Engineer: A glycine, with no side chain at all, lies among the leucines on a helix of our target, an AraC family transcriptional regulator from Pseudomonadota. We start from a 63-residue minibinder.

The target sequence, possibly a single domain, is: MVTVVPEVFPCEQDRTQFQHFAELPGIELYQAHISRYAFEPHIHEAFGIGTIESGAQRFRYRGTNYVAPVHSLVMINPDELHTGESACAEGWRYRMIYIDPAEMDRLTGDRNWWFSDALRTDARLAQPFSHALAQMWQAQSALERQGALLDLLEWLRPLA

The starting binder is: MLKFEEMQKQVFKELVEELKNSKGEEDFKRILRGFSPSFLRRFYKFLYGSSEGADEWLDWVFS

Predicted complex (target, then binder):
């Protein structure tokens, strides 16, 4: 198991929440408010797609340094080294969806899914994605969650 | 891409079953309101084969 996001942080203001779902075994939702913690280089064995809800994130990915403000979509491919830290004194809040490669294949039929861009700062793209993630978080049934997931995949399709 | 469309059809079919089991108009609308307008437009097209009338239907759902 490679290094993953901590569940408990030294600073009390740094907080995370996770959700898993029995009907979506290859998917994990994650949201956090991070002000002090800086993630050392790490990988995930899943696609990681996220939105910046407040503040800004600084990250290094595939040899490039990025700053992702609000209205950004961040896209990390499986098994690729990356970092993460606040670019603002107040920290940043964000949501992520992690999708196992096998689950992405099951949902889309595309075994070659790959994001060529790590960062897109565009409200017209980021806001619908953020909305779909919020709907997944708040869904009161498996069917509603699957509906929100289909919305999210539809928005991601042109980027892969 | 074929699997996405198959997955979406399965979700649509399950939604049809939920709606068949609804208990009156308010329950029917409540079930539909759990989904985005974008999803509901795709669902409408699945049910009726076109998007004609979708705006009026959505207005009714969210009224």
């Amino acid at each position: 198991m490679v290094t993953v996001v901590p569940e408990v942080f030294p600073c009390e203001q740094d907080r995370t929440q996770f959700q898993h779902f029995a009907e979506l075994p290859g998917i994990e939702l994650y949201q956090a408010h991070i002000s002090r913690y800086a993630f050392e280089p790490h990988i995930h064995e899943a696609f990681g797609i996220g939105t910046i809800e407040s503040g800004a994130q600084r990250f290094r990915y595939r040899g490039t340094n990025y700053v992702a403000p609000v209205h950004s979509l961040v896209m990390i491919n499986p098994d690729e080294l990356h970092t993460g830290e606040s670019a603002c004194a107040e920290g940043w809040r964000y949501r992520m969806i992690y999708i196992d490669p096998a689950e992405m294949d099951r949902l889309t039929g595309d075994r070659n899914w790959w994001f060529s861009d790590a960062l897109r700062t565009d409200a017209r793209l980021a806001q619908p994605f953020s909305h779909a993630l919020a709907q997944m978080w708040q869904a009161q049934s498996a069917l509603e969650r699957q509906g929100a997931l289909l919305d999210l995949l539809e928005w991601l399709r042109p980027l892969a | 891409m074929l699997k996405f469309e198959e997955m979406q059809k399965q979700v649509f079919k399950e939604l049809v079953e939920e709606l068949k089991n609804s208990k009156g108009e308010e329950d029917f609308k409540r079930i539909l309101r759990g989904f985005s307008p974008s999803f509901l437009r795709r669902f409408y097209k699945f049910l009726y084969g076109s998007s004609e009338g979708a705006d009026e239907w959505l207005d009714w759902v969210f009224s």

How do they meet?

Analyst: Every structure and binding outcome here is a computed prediction, with no assay behind it. The binder's first helix lies along the target's Leu107, Leu143, Leu150 and Leu153. Its third helix and the preceding loop cover that glycine, Gly147, and reach the target's Asp151. Each round is compared with the reference, the best design so far, and mutations carry forward only if they produce a new reference.

Engineer: What does Phe39Tyr do, in the binder's third helix?

Analyst: It is predicted to diminish binding sharply. Phe39 rests on the target's Gly147, whereas the tyrosine variant has no reliable placement. A glycine lets a ring come close to the backbone, which may leave no room for an added hydroxyl.

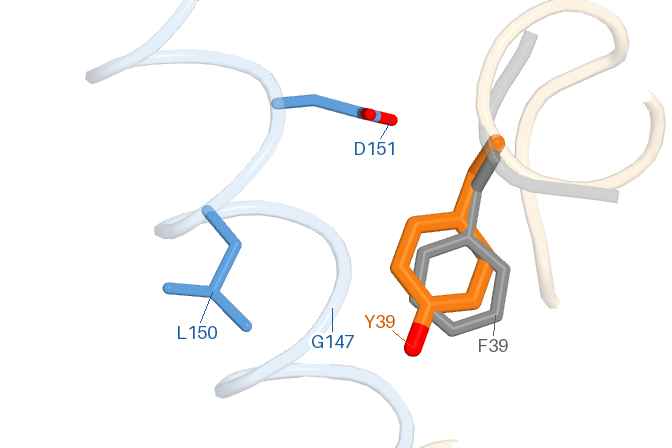
Phe39Tyr by target Gly147, Leu150 and Asp151, with the old side chain gray, the new one orange and target residues blue. Each close-up shows one of several predicted models, with close polar atoms joined by dashes; the discussion ignores those that don't recur across predictions.

Engineer: And Met1Tyr at the binder's tip, with Ser36Asn in the loop before helix three?

Analyst: The modelled interface deteriorates badly. Position 1 trades packing on the target's Arg157 for a backbone hydrogen bond to Thr108, which the binder's Lys3 no longer contacts. Asn36 keeps serine's hydrogen bond to Asp151 and adds one to Gln135. These contacts don't readily explain so large a drop.

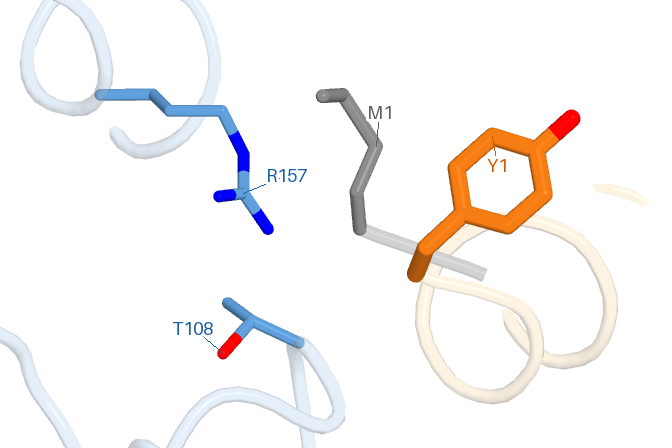
Met1Tyr with target Thr108 and Arg157.

Engineer: What about Phe4Trp, in the first helix, with Phe39Ser?

Analyst: Predicted binding is greatly diminished, and the binder's position becomes uncertain. Phe4 normally nestles against the target's Leu150, Leu153, Glu154 and Arg157, with a backbone hydrogen bond to Leu107. Tryptophan may be too bulky there, or serine too small to cover Gly147.

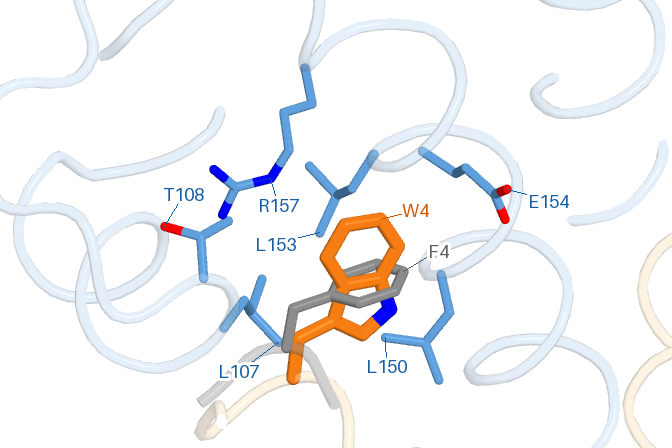
Phe4Trp among target Leu107, Leu150, Leu153, Glu154 and Arg157.

Engineer: Take Met7Val and Glu14Asp in the first helix, plus Asp55Glu in the fourth.

Analyst: The modelled interface holds about level, so the reference stays. Val7 keeps methionine's contact with the target's Leu107 but misses Leu150, and Asp14 only grazes Leu143, where glutamate packed. Lys3 leaves Thr108, and position 55 has no lasting target contact either way. The lost contacts seem to contribute little here.

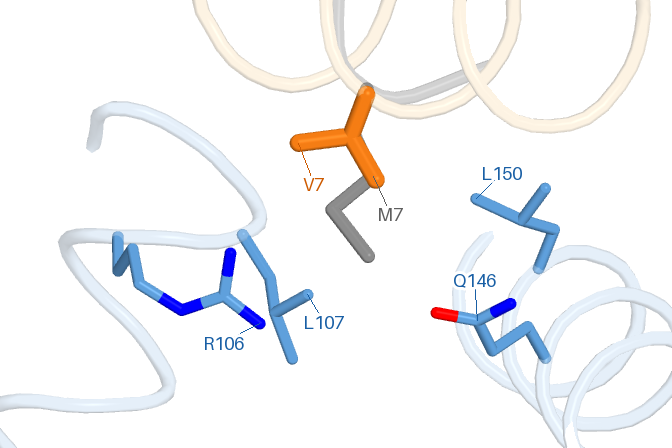
Met7Val near target Arg106, Leu107, Gln146 and Leu150.

Engineer: How do Leu15Thr and Glu18Phe, farther along the first helix, fare with Ser36Ala?

Analyst: They are predicted to diminish binding severely, and no dependable pose emerges. In the reference, Leu15 packs against the target's Leu143, Glu18 brushes it, and Ser36 hydrogen bonds to Asp151. Threonine offers less greasy surface and alanine lacks the hydroxyl, but the new ring could also be responsible.

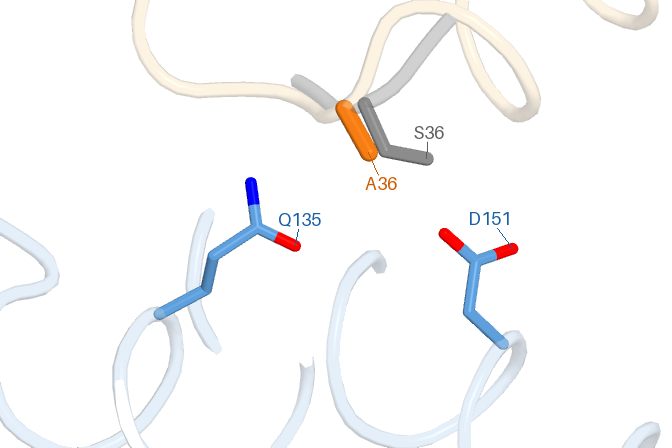
Ser36Ala beside target Gln135 and Asp151.

Engineer: Suppose the first helix takes Lys3Leu, Phe4Met and Met7Lys.

Analyst: The modelled interface deteriorates. Lys3 lay against the target's Arg106, Thr108 and Gly109, and leucine only skims that region. Met4 touches Thr108 and Leu153 but gives up phenylalanine's other contacts, while Lys7 lets go of Leu107 and Leu150. Removing a ring and adding a charge plausibly both suit these leucines poorly.

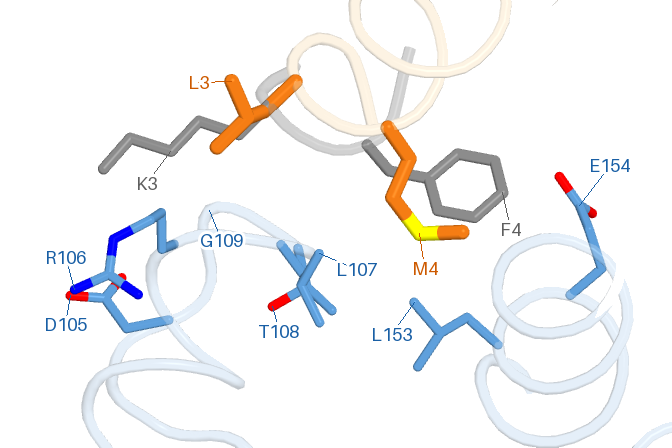
Phe4Met and Lys3Leu with target Arg106, Leu107, Thr108, Gly109 and Leu153.

Engineer: What of Gln8Leu in helix one and Arg42Glu in helix three?

Analyst: The pair is predicted to diminish binding by a wide margin. Arg42's salt bridge to the target's Asp151 disappears, and Leu8 hardly reaches Leu150, where glutamine packed. Thr108 also exchanges the binder's Lys3 for Phe4. Placing an acid near Asp151 is a likely cause, though it isn't tested alone.

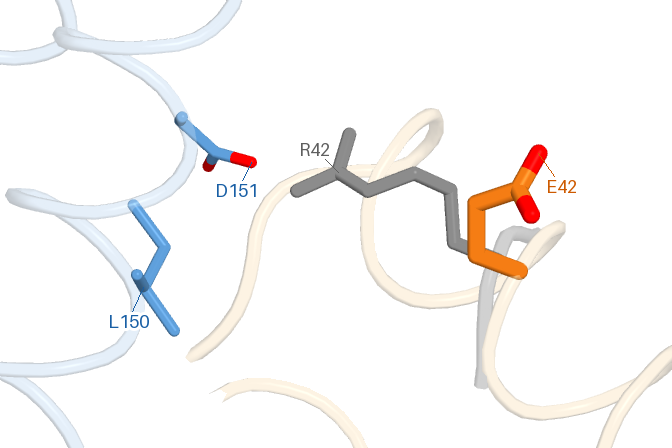
Arg42Glu near target Leu150 and Asp151.

Engineer: And Met7Phe with Glu18Leu, both in the first helix?

Analyst: These are predicted to boost binding, and both enter the reference. Phe7 keeps methionine's contacts with the target's Leu107 and Leu150 and adds Gln146 and Leu149, while Phe4 gains Thr108. Position 18 still just brushes Leu143. The contacts suggest that the ring fills a hydrophobic pocket more fully, although Leu18 may contribute.

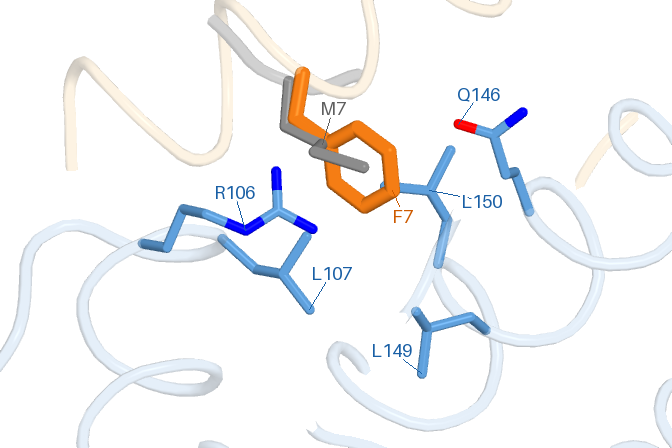
Met7Phe among target Leu107, Gln146, Leu149 and Leu150.

Engineer: What happens with Val11Thr in helix one and Ser38Gly in helix three?

Analyst: Predicted binding diminishes. Val11 packs on the target's Leu143, Gln146 and Leu150; threonine hydrogen bonds to Gln146 and keeps Leu150 but loses Leu143. Gly38 gives up serine's faint touch on Asp151. The hydrogen bond may not repay the lost packing, and glycine can loosen a helix.

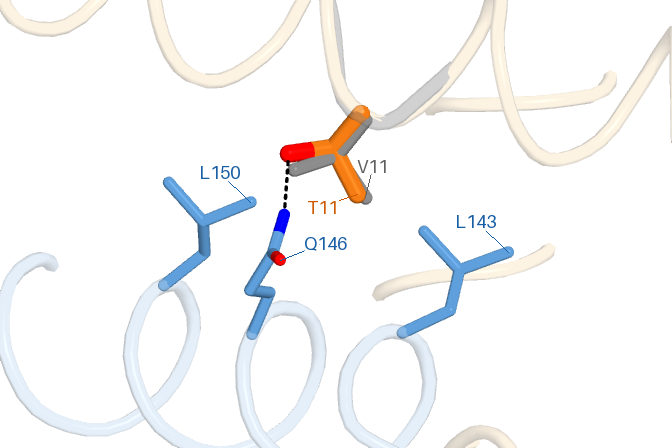
Val11Thr with target Leu143, Gln146 and Leu150.

Engineer: How about Phe7Glu with Gly34Lys, at the end of the binder's second helix?

Analyst: The modelled interface deteriorates steeply. Glu7 forms a salt bridge with the target's Arg106 and retains Leu107, but abandons Gln146, Leu149 and Leu150. Lys34 leans on Glu144, which glycine scarcely reached. A salt bridge seems a poor substitute for a ring among leucines.

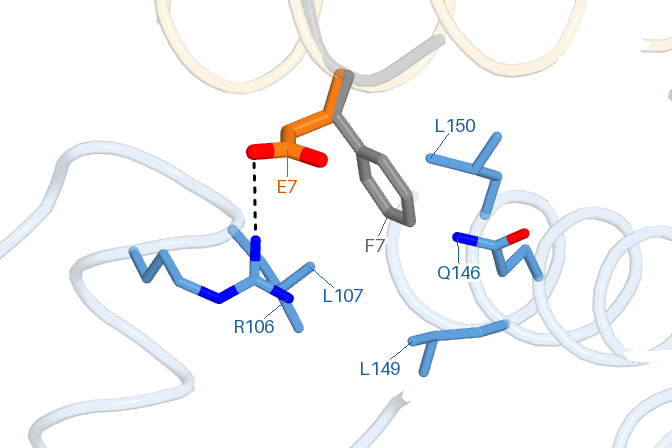
Phe7Glu with target Arg106, Leu107, Gln146, Leu149 and Leu150.

Engineer: Consider Phe4Lys, Val11Ile and Glu14Leu, all along the first helix.

Analyst: They are predicted to diminish binding, and the binder sits differently. Lys4 loses the ring's packing on the target's Thr108, Leu150, Leu153 and Glu154, merely grazing Arg157. Ile11 shifts from Leu143 and Gln146 toward Leu153, keeping Leu150, and position 14 moves from Leu143 to Leu107 and Leu150. Perhaps the helix slides once Phe4 no longer holds it.

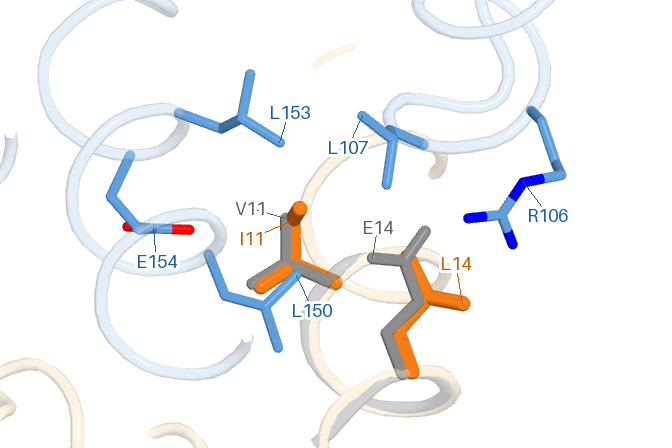
Val11Ile and Glu14Leu near target Leu107, Leu150 and Leu153, with the old binder laid onto the new pose.

Engineer: What does Phe35Met do alone, in the loop before helix three?

Analyst: The modelled interface deteriorates. Phe35 spans the target's Leu143, Glu144 and Gly147, but methionine holds only Glu144. The binder's Phe39 picks up Leu150, evidently without making up the difference. A flat ring probably covers this stretch better than a flexible chain.

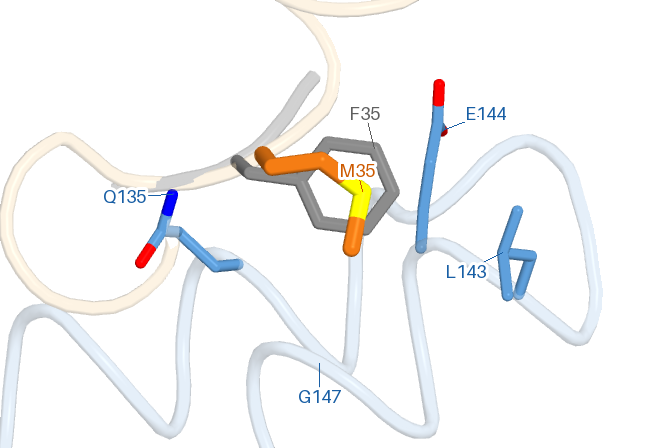
Phe35Met by target Leu143, Glu144 and Gly147.

Engineer: And Ser38Phe alone, in the third helix?

Analyst: It is predicted to boost binding and joins the reference. Serine hardly reached the target's Asp151, whereas phenylalanine packs against Asp151, Glu154 and Trp155. The ring likely helps by covering additional surface, including the tryptophan and the carbon stems of the acids.

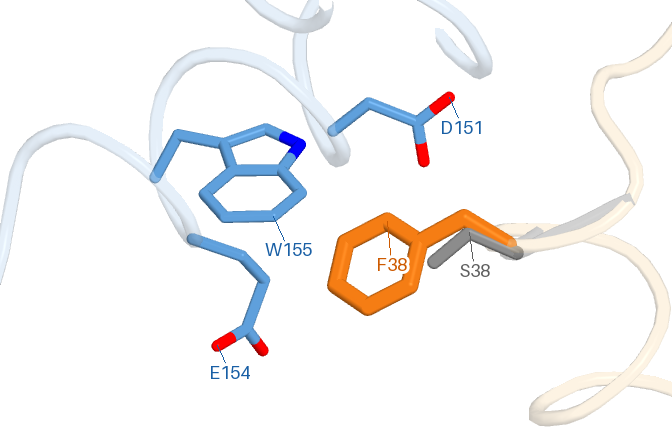
Ser38Phe with target Asp151, Glu154 and Trp155.

Engineer: What comes of Phe35Lys with Arg42Ala?

Analyst: Predicted binding diminishes drastically, with no trustworthy placement for the binder. The pair removes both the ring over the target's Leu143, Glu144 and Gly147 and the arginine that pairs with Asp151. Either loss could matter, and a lysine near Glu144 evidently offers no rescue.

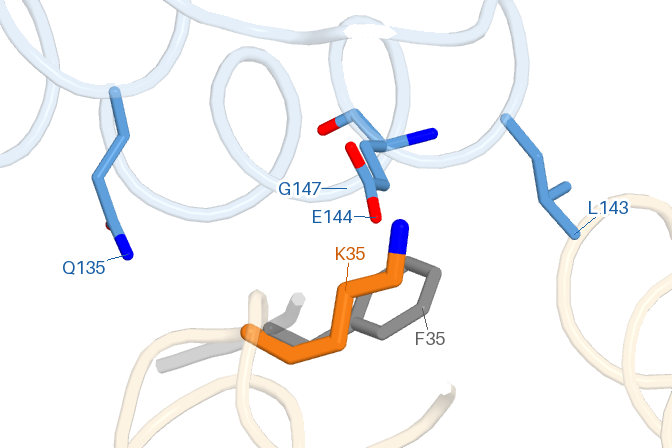
Phe35Lys near target Leu143, Glu144 and Gly147, with the variant laid onto the earlier design's pose.

Engineer: How does Phe7Val with Gly34Arg compare?

Analyst: The modelled interface deteriorates. Val7 reaches the target's Leu107 but misses Gln146, Leu149 and Leu150, and Lys3 slips off Thr108. Arg34 gains packing and a salt bridge with Glu144. Valine was tolerated in place of methionine, but it probably leaves empty the space that phenylalanine fills.

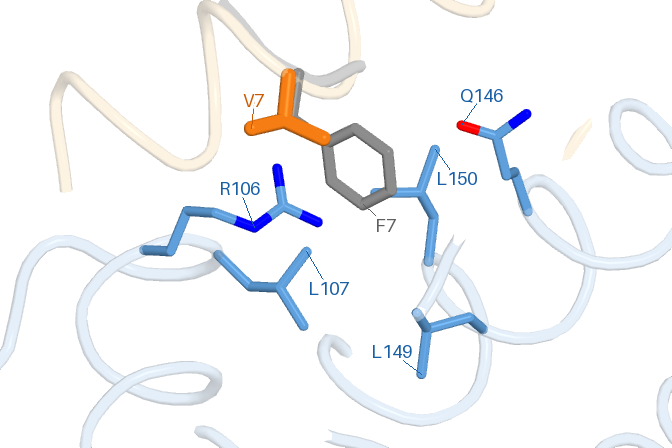
Phe7Val among target Leu107, Gln146, Leu149 and Leu150.

Engineer: And Gly34Gln with Phe38Leu?

Analyst: That combination is predicted to diminish binding. Leu38 only skims the target's Asp151 and Trp155 and loses Glu154, while Gln34 settles on Glu144. The binder's Arg42 exchanges its Asp151 salt bridge for packing on Glu154, and Lys3 pairs with Asp105. Leucine may lack the ring's breadth, though a side chain at 34 could also be unwelcome.

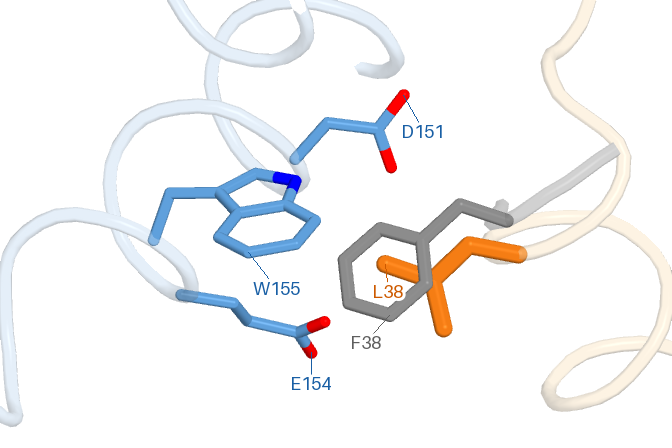
Phe38Leu beside target Asp151, Glu154 and Trp155.

Engineer: What about Phe39Trp by itself?

Analyst: The modelled interface deteriorates heavily. Tryptophan still covers the target's Gly147 and extends to Asp151, and the binder's Lys3 gains Arg106, but Arg42 loses its salt bridge to Asp151. The larger ring may crowd that pairing out. Alongside the tyrosine and serine variants, this suggests a spot closely fitted to phenylalanine.

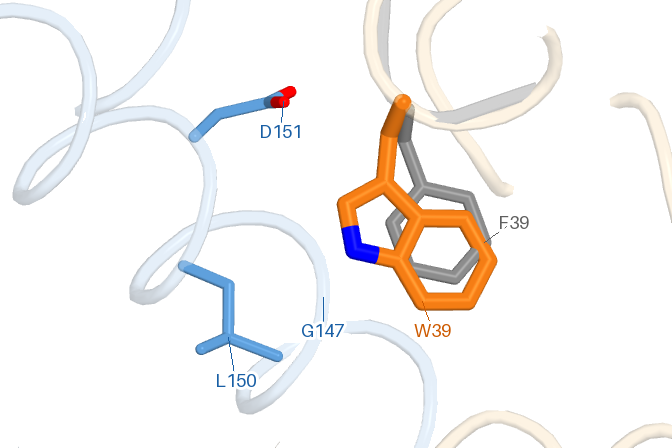
Phe39Trp with target Gly147, Leu150 and Asp151.

Engineer: What follows from Leu2Arg in helix one, Phe35Tyr in the loop and Tyr44His in helix three?

Analyst: The modelled interface improves, and all three pass into the reference. Tyr35 covers the target's Leu143, Glu144 and Gly147 just as phenylalanine did. Arg2 makes a glancing new contact with Thr108, and position 44 still has no stable target contact. So little changes that the contacts don't explain the gain or single out a mutation.

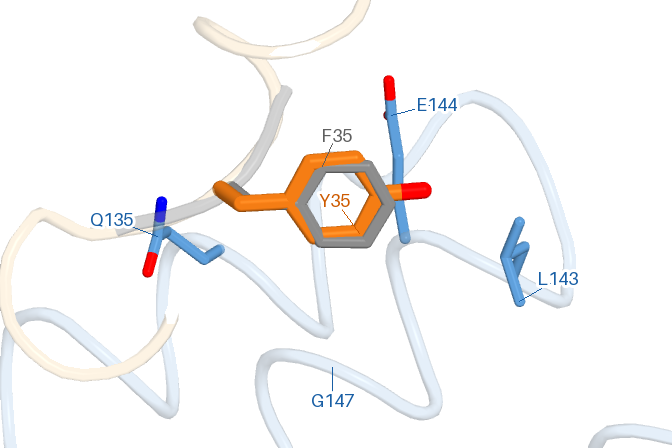
Phe35Tyr by target Gln135, Leu143, Glu144 and Gly147.

Engineer: And Phe7Met with Phe38Asp?

Analyst: They are predicted to diminish binding greatly. Met7 keeps the target's Leu107, Gln146 and Leu150 but loses Leu149, and Phe4 leaves Thr108. Asp38 loses the ring's packing and only grazes Trp155. It also brings negative charge toward Asp151 and Glu154, so repulsion may compound the loss of both rings.

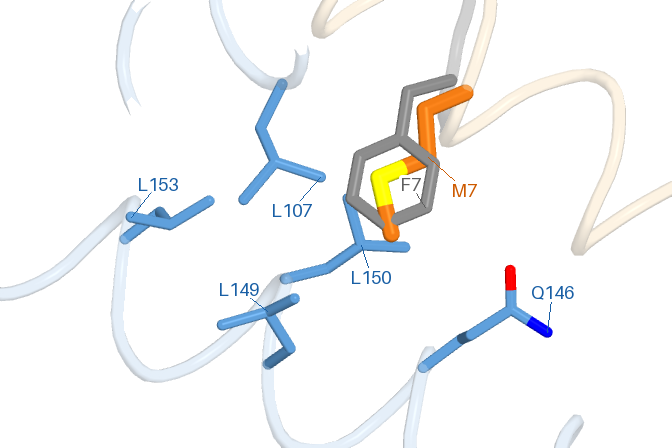
Phe7Met among target Leu107, Gln146, Leu149, Leu150 and Leu153.

Engineer: Which design comes out best overall?

Analyst: The one carrying Leu2Arg, Met7Phe, Glu18Leu, Phe35Tyr, Ser38Phe and Tyr44His. Its interface is modelled with confidence, and it is predicted to bind far better than the starting design.

Its sequence is: MRKFEEFQKQVFKELVELLKNSKGEEDFKRILRGYSPFFLRRFHKFLYGSSEGADEWLDWVFS

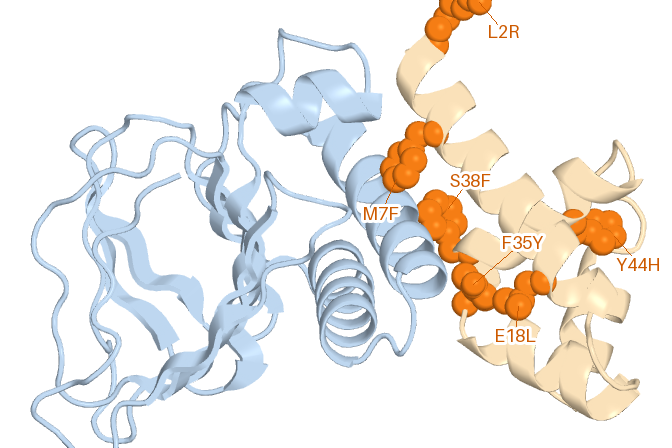
The whole final complex, with the target pale blue, the binder pale orange and side chains that differ from the start as orange spheres.

Engineer: So what does this target want from a binder?

Analyst: The predictions favor aromatic rings fitted to particular spots. On the binder's first helix, Phe4 and Phe7 cover the target's leucine patch of Leu107, Leu149, Leu150 and Leu153, with Val11 and Leu15 continuing the packing to Leu143. Position 35 favors phenylalanine or tyrosine over Leu143, Glu144 and Gly147. Position 38 favors phenylalanine against Trp155, and position 39 phenylalanine on Gly147, where even other aromatics are predicted to do far worse.

For the target's acids, the favored design has Ser36 hydrogen bonding to Asp151 and Arg42 forming salt bridges with Asp151 and Glu154. The evidence is firmest at binder positions 35, 38 and 39, where mutations appear alone.

The predictions argue against charges at binder positions 4 and 7, acids at 38 and 42, and shrinking any of these rings. They also disfavor giving up hydrophobic packing for a new hydrogen bond or salt bridge, a trade that does not pay in any of these rounds.